The antibody Fv considered here covers a largely helical surface near the N terminus of a bacterial ester cyclase. VH lies across the helices, where lysines and acidic side chains surround a small hydrophobic patch, while VL reaches the adjoining strands.

The target sequence is: MKKLTNKELVKLYYDELWNKHKKEYIDIVFDDNITFHGSLDITVKGKKEFEKYMDSMITAIPNLFHSIITMVCEEDNIAVRALYNGRHTGKLLDYEPTNNKITYNGASFFKFKDGKIIDIWVLGDLKTLIQQLS

The starting Fv is: VH: QVQLQQSGPRLVRPSQTLSLTCAISGDSIDSPVHFWSWIRQSPSRGLEWLGRTILLQKTLNDYAVSVKSRITVNPDTSRNQFTLQLNSVTPEDTALYYCAREDFLTPSYTFDYWGQGTLVTVSS VL: QSALTQPASVSGSPGQSITISCTGTSSDDVPYNIGSWYQQHPDKAPKVLLYDVNKRASGVSSRFSGSKSGNTASLTISGLQAEDQADYHCSSGVNLEGRVFGGGTKLTVL

The two are predicted to dock like this:
């Protein structure tokens, strides 16, 4: 059976896992030792901690949508400029639901091992996000 | 050259199960970059996506909400095919049924190969 | 949110240009991914014309072009020919429930 390429892993990570909440894809795309630094400037390790981070984001923004704006690929590295959209209807960080539209950018850097994602580092535009929550 | 060949009965009685098969040539059902979908078409509803399967580390399925309680899509690696089963059919399930390959590598996901279609009539 | 609206029919004369619209009708919280168009001749399966809004599938004439503005995607056929007479379907992926098609547009070439 052919392993997924790095681009395919990133595509499924956004489209199926984040955008459609298909949590089965955590095991499909991630290494067991995944390190994830999310757009909220929080670092988690392992699949279970990532799932908790994801759950908190989806609770706060149930329709959170990730668009790939730019993808640059070189060997075992992928960089993505992503656009995030949704509506803030649950508690996010220390902010109670505002019902405001959310639109902000992030840059994500991916590393891979043995056909899986092993490291994701996201720099999110938190200033823009926080301005939208007030 | 990828081809999808459909087979199955064209007349089904109400309350019975509609069962169709899509045989794949020129590609493999366990391709890691393709979902395998069922779509139907009727004058009143147009094209309607029903569900899909993909073989990765395990079989993953997605079904349209409208049929989720009644539908099963199963891959068969030994025969390089996939099936549709739709339980408890009514005359509203009368439609032209297609299987299709879904490429997820494009941002918009594309149905790039389609079967020839099978008109299934649900009638007493 | 899941519906895509197309005109039921359009018509044109050989050599003219025509445009078929496809508009999403749900919330504008998230971008619509209306990016695929399919051509379907009578008694035939659909075949892909365009993907990713404006990219042509292999073997598709440059007379077919696509664009998108806001929640509306458009298919334009220039230099209309008799063989362009067919049904045209747009498609979009929705975030949580799968794939959505427009109602289809019948193109008549006069």
């Amino acid at each position: 059976m052919k392993k997924l390429t790095n681009k395919e892993l990133v595509k499924l990570y956004y489209d199926e896992l984040w955008n459609k909440h298909k949590k089965e894809y955590i095991d499909i795309v991630f290494d067991d030792n995944i390190t994830f630094h999310g757009s909220l400037d929080i670092t988690v390790k392992g699949k279970k901690e990532f799932e908790k981070y994801m759950d908190s984001m989806i609770t706060a923004i149930p329709n959170l949508f990730h668009s790939i704006i730019t993808m640059v690929c070189e060997e075992d590295n992928i960089a993505v400029r992503a656009l995030y959209n949704g509506r803030h209807t649950g508690k996010l960080l220390d902010y109670e639901p505002t019902n405001n539209k959310i639109t902000y950018n992030g840059a994500s850097f991916f590393k891979f091992k043995d056909g899986k994602i092993i490291d994701i580092w996201v720099l999110g535009d938190l200033k823009t996000l926080i301005q939208q929550l007030s | 050259q990828v081809q999808l060949q459909q087979s199955g009965p064209r007349l089904v009685r109400p309350s019975q199960t509609l069962s169709l098969t899509c045989a794949i040539s020129g590609d493999s059902i366990d391709s890691p970059v393709h979902f395998w979908s069922w779509i139907r078409q009727s004058p009143s509803r147009g094209l309607e996506w029903l569900g899909r399967t993909i073989l990765l580390q395990k079989t993953l399925n997605d079904y349209a909400v409208s049929v989720k309680s009644r539908i099963t899509v199963n891959p068969d690696t030994s025969r390089n095919q996939f099936t549709l089963q739709l339980n408890s059919v009514t005359p509203e399930d009368t439609a032209l049924y297609y299987c299709a390959r879904e490429d997820f590598l494009t941002p918009s996901y594309t149905f790039d190969y389609w079967g020839q279609g099978t008109l299934v009539t649900v009638s007493s | 949110q899941s519906a895509l609206t197309q005109p039921a029919s359009v018509s044109g004369s050989p050599g003219q240009s025509i445009t078929i619209s496809c508009t999403g009708t749900s919330s504008d919280d998230v971008p619509y991914n209306i990016g695929s168009w399919y051509q379907q001749h009578p008694d035939k399966a659909p075949k892909v014309l365009l993907y990713d809004v404006n990219k042509r599938a292999s073997g598709v004439s440059s007379r077919f072009s696509g664009s998108k503005s806001g929640n509306t995607a458009s298919l334009t056929i220039s230099g209309l020919q008799a063989e362009d007479q067919a049904d045209y379907h747009c498609s979009s992926g929705v975030n949580l429930e799968g794939r959505v098609f427009g109602g289809g547009t019948k193109l008549t070439v006069l």

Numbering is sequential along each chain; binder residues are marked VH or VL, and unmarked residues belong to the target. All structures and binding changes come from prediction, not from laboratory measurement. Each candidate is built on, and compared with, the best design so far, called the reference.

The first candidate combines VH Phe35Tyr with VL Pro31Val/Asn95Gly. VH Phe35 rests against Glu16 and VL Pro31 against Phe65 and Asn85, while VL Asn95 grazes Lys20 and Phe65. Once these swaps are in the sequence, predicted affinity is lower. The tyrosine hydrogen-bonds to Glu16 and Tyr25, but the valine leaves the strands and VL Asp29 loses its bond to Asn63, losses that may outweigh the gain.

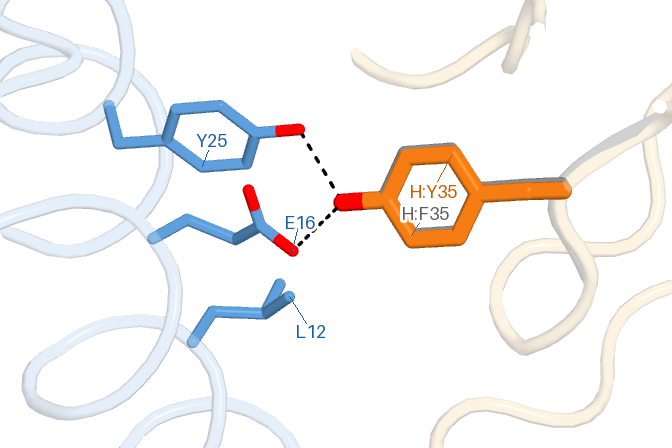
VH Phe35Tyr beside Leu12, Glu16 and Tyr25, with the old side chain gray, the new one orange and target residues blue. Only one of the repeated predictions is pictured each time, with dashes for its possible hydrogen bonds; the description keeps to bonds found in a majority of the models.

VH Pro32Val and VL Leu96Arg replace a proline lying against Lys2 and a leucine skimming Asn19, Lys20 and His21. Our model suggests that the pair enhances recognition, and it becomes the reference. The arginine settles against Lys20 and His21, the valine only brushes Lys2, and VH Phe104 gains a backbone hydrogen bond with Lys11. The arginine's reach may help, although neither swap is tested alone.

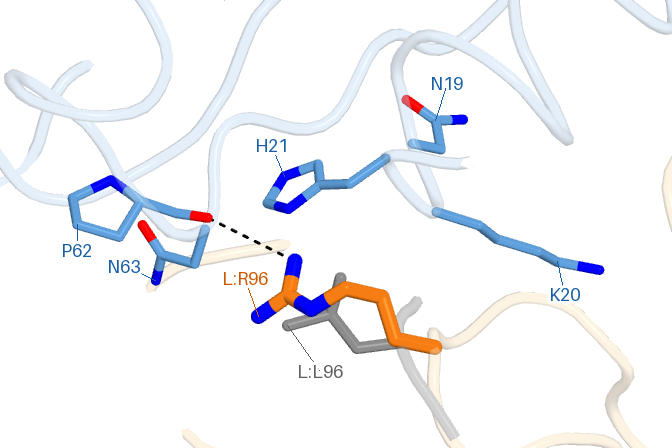
VL Leu96Arg near Asn19, Lys20, His21 and Asn63.

VH Val32Pro with VL Arg96Gly revisits these contacts with Lys2, Lys20 and His21. One would expect this variant to bind more weakly than the reference. Proline regains its hold on Lys2, but glycine cannot replace the arginine's packing, and the VH Phe104 bond disappears; either loss could be responsible.

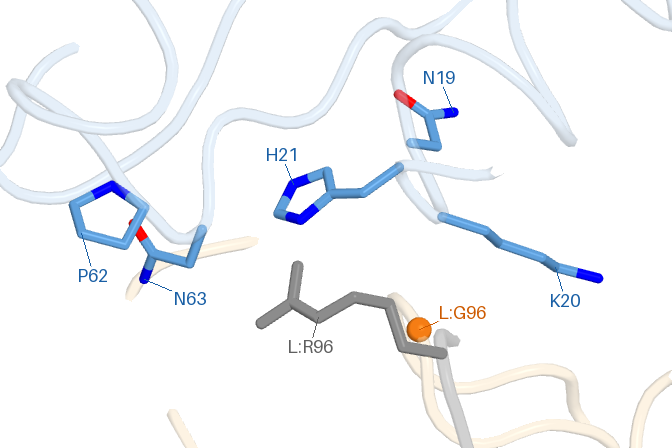
VL Arg96Gly near Asn19, Lys20, His21 and Asn63.

VH Leu55Ile/Pro107Tyr changes a leucine without stable contact and a proline just reaching Lys11. If it is applied, predicted binding goes up, and both swaps are kept. Neither new residue engages the target steadily. VH Leu105 shifts from Glu8 to Lys7 and Lys11, VL Asp29 meets Gly86, and backbone bonds to Lys11 are lost, so the benefit is presumably indirect.

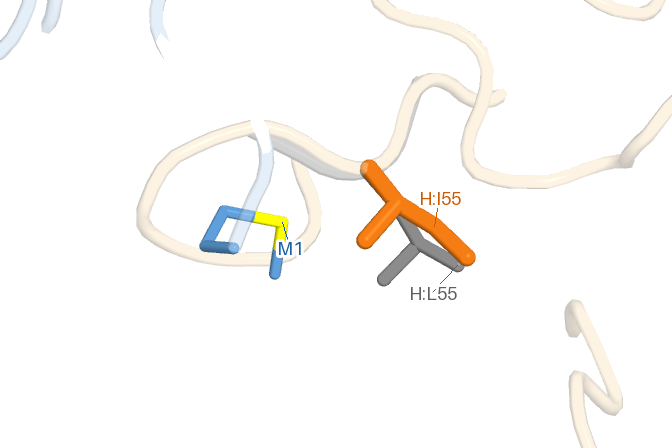
VH Leu55Ile with Met1.

VH Leu56Pro and VL Asp29Gln alter both sides of the interface. The leucine touches Ile28; the aspartate contacts Gly86, hydrogen-bonds to Asn63 and forms a salt bridge with Arg87. With both swaps present, computed affinity is far lower. No reliable complex emerges, so contacts cannot explain the result, although proline may distort CDR-H2.

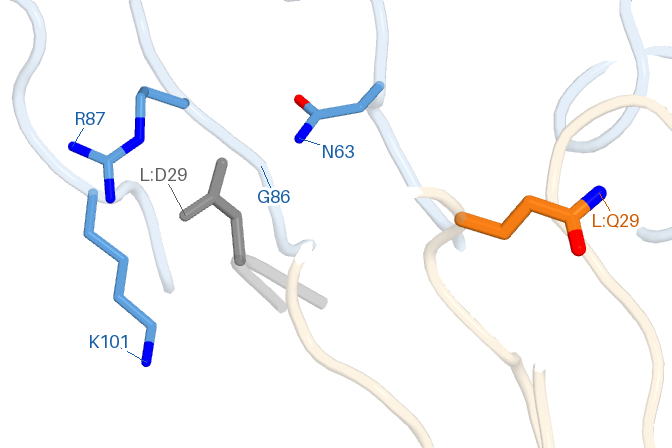
VL Asp29Gln, overlaid on the earlier pose, near Asn63, Gly86 and Arg87.

VH Tyr109Phe accompanies VL Asn95Gly. The tyrosine lies against Asp15 and Glu16, hydrogen-bonding to the latter, while the asparagine grazes Lys20. The model suggests that these swaps hinder recognition. Both new residues merely skim Lys20. The missing hydroxyl is a plausible cause, but the glycine, also present in the first candidate, may contribute.

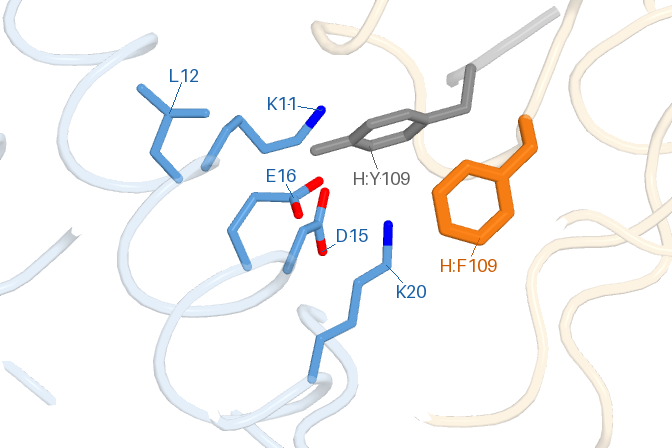
VH Tyr109Phe among Asp15, Glu16 and Lys20.

VH Gln57Val/Lys58Arg replaces a glutamine that touches Ile28 and hydrogen-bonds to Lys116, and a lysine glancing off Glu24. This candidate is expected to bind less tightly than the reference. Valine keeps only the Ile28 contact, and arginine forms a salt bridge with Asp27. VH Asp62, however, now approaches Glu24, and their repulsion may offset the new pairing.

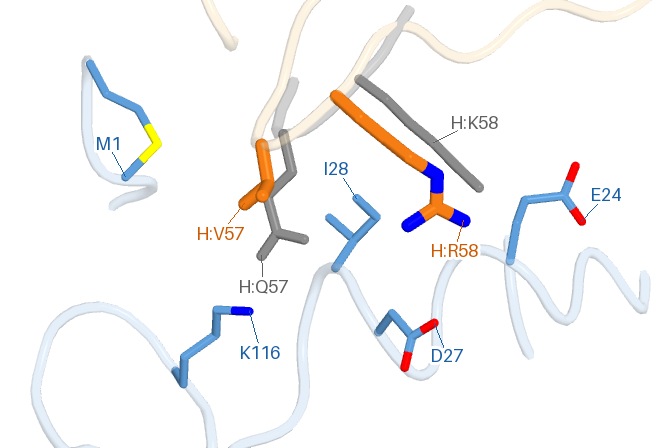
VH Gln57Val/Lys58Arg with Glu24, Asp27, Ile28 and Lys116.

VH Leu56Phe and VL Val30Ser change the leucine on Ile28 and a valine on Phe65 and Asn85. When they are applied, modelled binding falls sharply. Phenylalanine spreads over Leu4, Leu12, Tyr25 and Ile28, but serine scarcely reaches Phe65, and VL Asp29 lets go of Asn63 and Gly86. Broader helix coverage apparently cannot make up for a loosened CDR-L1.

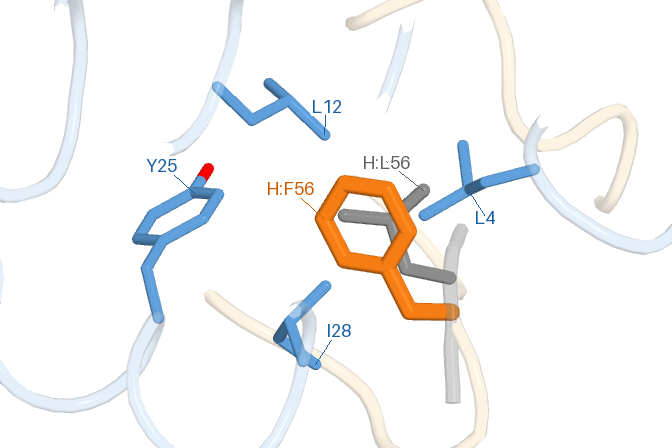
VH Leu56Phe among Leu4, Leu12, Tyr25 and Ile28.

VL Asp28Trp/Asp29Thr removes neighbouring aspartates, the first brushing Lys101 and the second engaging Asn63, Gly86 and Arg87. Once both are replaced, predicted affinity is much lower. Tryptophan meets Arg87 and makes a backbone hydrogen bond with Asn63, which threonine hardly contacts. VL Val30 leaves the strands and VL Pro31 loses Asn85, suggesting a displaced loop.

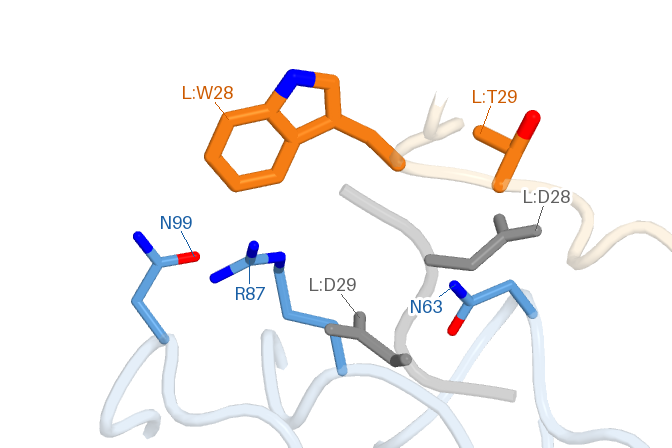
VL Asp28Trp/Asp29Thr near Asn63, Arg87 and Asn99, with the old binder overlaid on the new pose.

VH Ile54His/Leu56Phe with VL Asp29Ser changes a marginal contact with Tyr25, the packing against Ile28 and the Arg87 salt bridge. Our model suggests that the combination severely hinders recognition. The Fv cannot be placed with confidence, which leaves the cause unresolved.

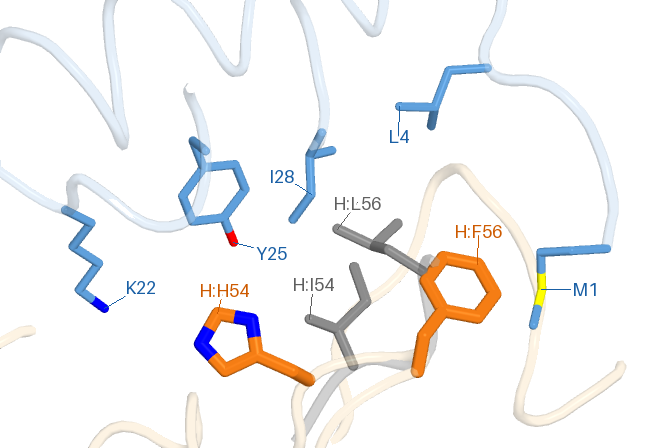
VH Ile54His/Leu56Phe, overlaid on the earlier pose, near Leu4, Tyr25 and Ile28.

In VH Val33Ser/Gln57Gly/Thr106Pro, the outgoing valine rests on Glu8, the glutamine engages Ile28 and Lys116, and the threonine has no steady partner. One would expect tighter binding from this variant, which becomes the reference. Serine hydrogen-bonds to Glu8, and VH Pro106 and VH Phe104 make backbone bonds with Lys11. Glycine gives up the glutamine's contacts, while VH Phe35 gains Leu12 and VH Lys58 gains Glu24. A hydroxyl probably suits the Glu8 carboxylate better than valine does, and proline may steady CDR-H3, but their contributions cannot be separated.

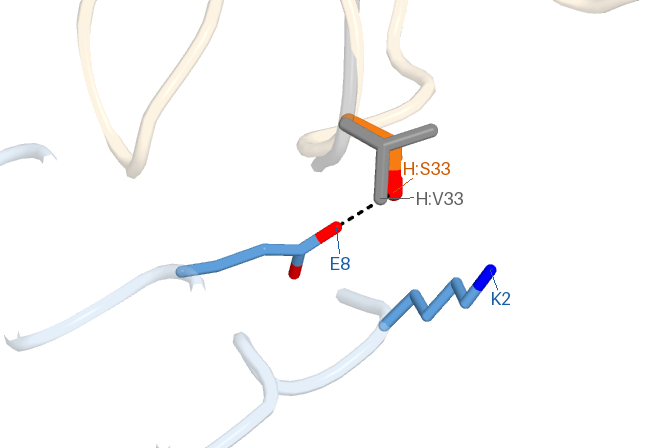
VH Val33Ser beside Lys2 and Glu8.

VH Gly57Met and VL Pro31Lys replace that unengaged glycine and the proline on Phe65 and Asn85. If both are made, computed binding drops steeply. Methionine reaches Asp27 and Ile28, but the new lysine sits near Lys101, and VL Asp29 loses Asn63 and Arg87. Repulsion and the loss of proline packing may together unseat CDR-L1.

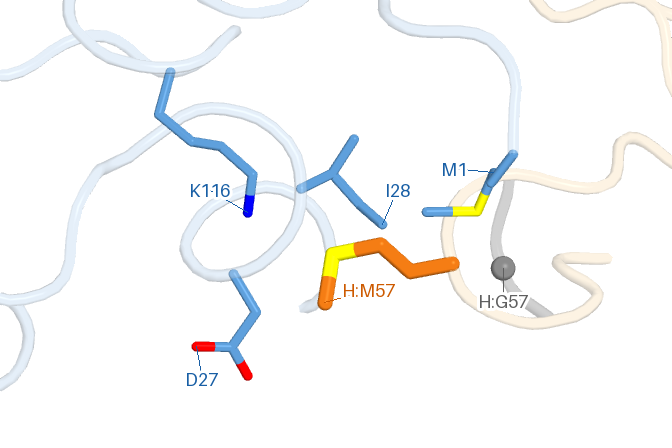
VH Gly57Met near Asp27, Ile28 and Lys116.

VH Thr59Val/Glu102Ile involves residues with no lasting target contact. With these swaps in the sequence, predicted affinity is higher, and they are carried forward. Neither new side chain engages the target, but VH Tyr107 gains a backbone bond with Lys11, VH Asp62 no longer crowds Glu16, and VH Lys58 releases Glu24. The contacts offer no direct explanation; better support of the loops is one possibility.

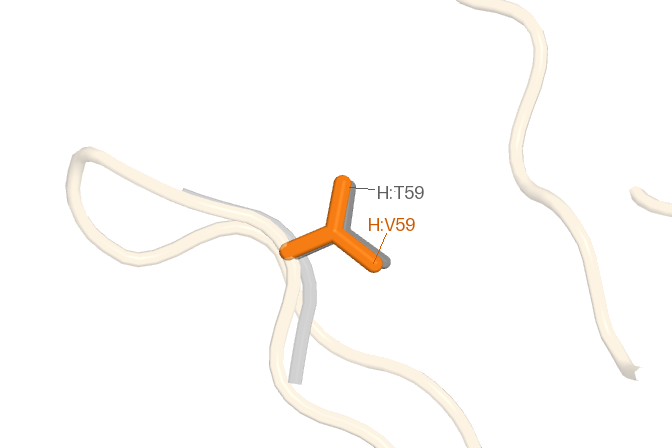
VH Thr59Val, with no target residue close enough to draw.

VH Tyr107Glu with VL Asp29Gln changes the tyrosine bonded to Lys11 and the aspartate at Asn63, Gly86 and Arg87. The model suggests that recognition is essentially unaffected, so the reference stands. Glutamate preserves the backbone bond, whereas glutamine finds no stable contact. Unless the glutamate compensates, the Arg87 salt bridge is dispensable here, which casts suspicion on VH Leu56Pro in the earlier pairing.

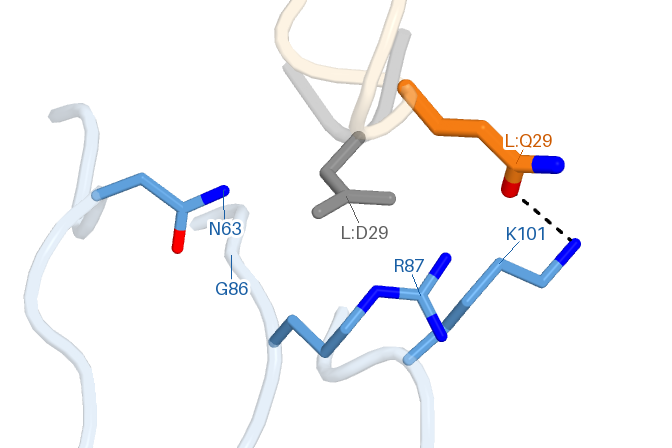
VL Asp29Gln near Asn63, Gly86, Arg87 and Lys101.

VH Ile54Arg/Leu56Tyr/Phe104Tyr enlarges an isoleucine grazing Tyr25, a leucine now covering Leu4, Tyr25 and Ile28, and a phenylalanine on Glu8, Lys11 and Leu12. The variant is expected to bind about as tightly as the reference and is not retained. Arginine makes only faint contacts, VH Tyr56 covers Met1, Leu4 and Ile28, and VH Tyr104 keeps its predecessor's interactions. This region seems to accommodate extra bulk without rewarding it.

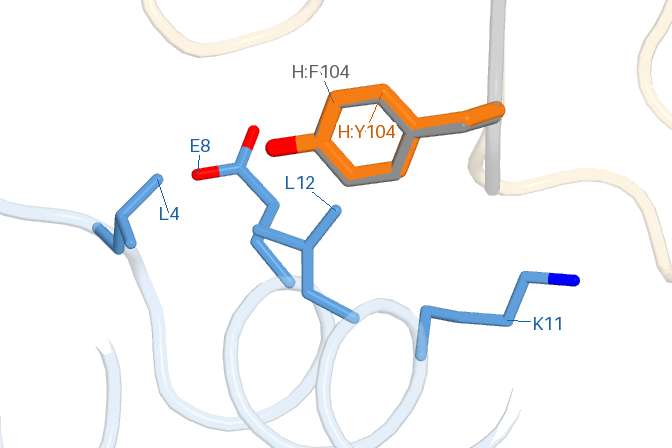
VH Phe104Tyr among Leu4, Glu8, Lys11 and Leu12.

VL Asp29Tyr/Asn33Gln/Val94Trp replaces the aspartate paired with Arg87, an asparagine on Phe65 and a valine just reaching Lys20. If these swaps are applied, predicted binding goes down markedly. Glutamine retains Phe65 and tryptophan leans on Lys20, but tyrosine has no steady partner and VL Pro31 loses Asn85. The larger residues may disturb the fit against the strands.

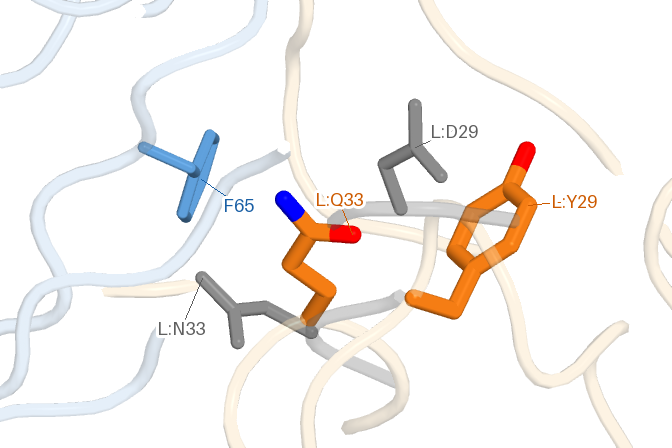
VL Asp29Tyr/Asn33Gln near Phe65, with the old binder overlaid on the new pose.

The best design overall therefore carries VH Pro32Val/Val33Ser/Leu55Ile/Gln57Gly/Thr59Val/Glu102Ile/Thr106Pro/Pro107Tyr and VL Leu96Arg. It is predicted to bind far better than the starting Fv, through a confidently modelled interface.

Its sequence is: VH: QVQLQQSGPRLVRPSQTLSLTCAISGDSIDSVSHFWSWIRQSPSRGLEWLGRTIILGKVLNDYAVSVKSRITVNPDTSRNQFTLQLNSVTPEDTALYYCARIDFLPYSYTFDYWGQGTLVTVSS VL: QSALTQPASVSGSPGQSITISCTGTSSDDVPYNIGSWYQQHPDKAPKVLLYDVNKRASGVSSRFSGSKSGNTASLTISGLQAEDQADYHCSSGVNREGRVFGGGTKLTVL

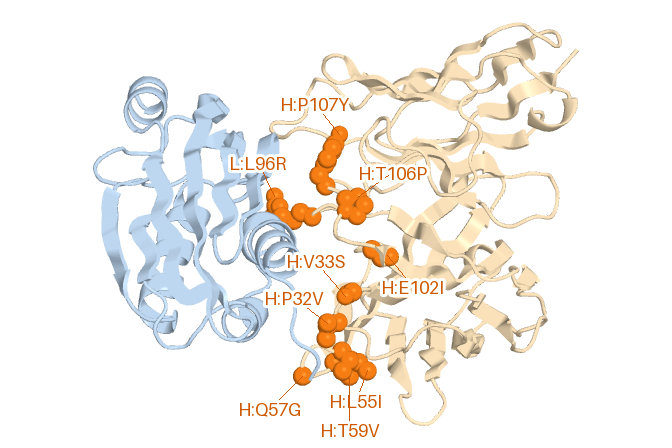
The final complex, with the target pale blue, the binder pale orange and side chains that differ from the start as orange spheres.

On the helices, the predictions favor hydrophobic packing bordered by polar partners. This means an aromatic ring at VH 104 over Lys11 and Leu12, leucines at VH 56 and 60 around Tyr25 and Ile28 (tyrosine is tolerated at VH 56), and a CDR-H3 shaped for backbone bonds with Lys11. Around this core, VH Ser33 offers a hydroxyl to Glu8, VH Tyr109 and VH Arg52 pair with Glu16, VH Asp62 bridges Lys20 and Lys22, and the long VL Arg96 lies along Lys20.

On the strands, the predictions favor compact nonpolar residues at VL 30 and 31 against Phe65 and Asn85, since every candidate seen to erode this packing fares worse. Aspartate at VL 29 complements Arg87, although it appears replaceable in at least one setting. Because the swaps come in groups, the warnings remain inferences: avoid proline at VH 56, loss of the VH Tyr109 hydroxyl, positive charge beside Lys101, and new contacts gained at the cost of lifting CDR-L1 from the strands.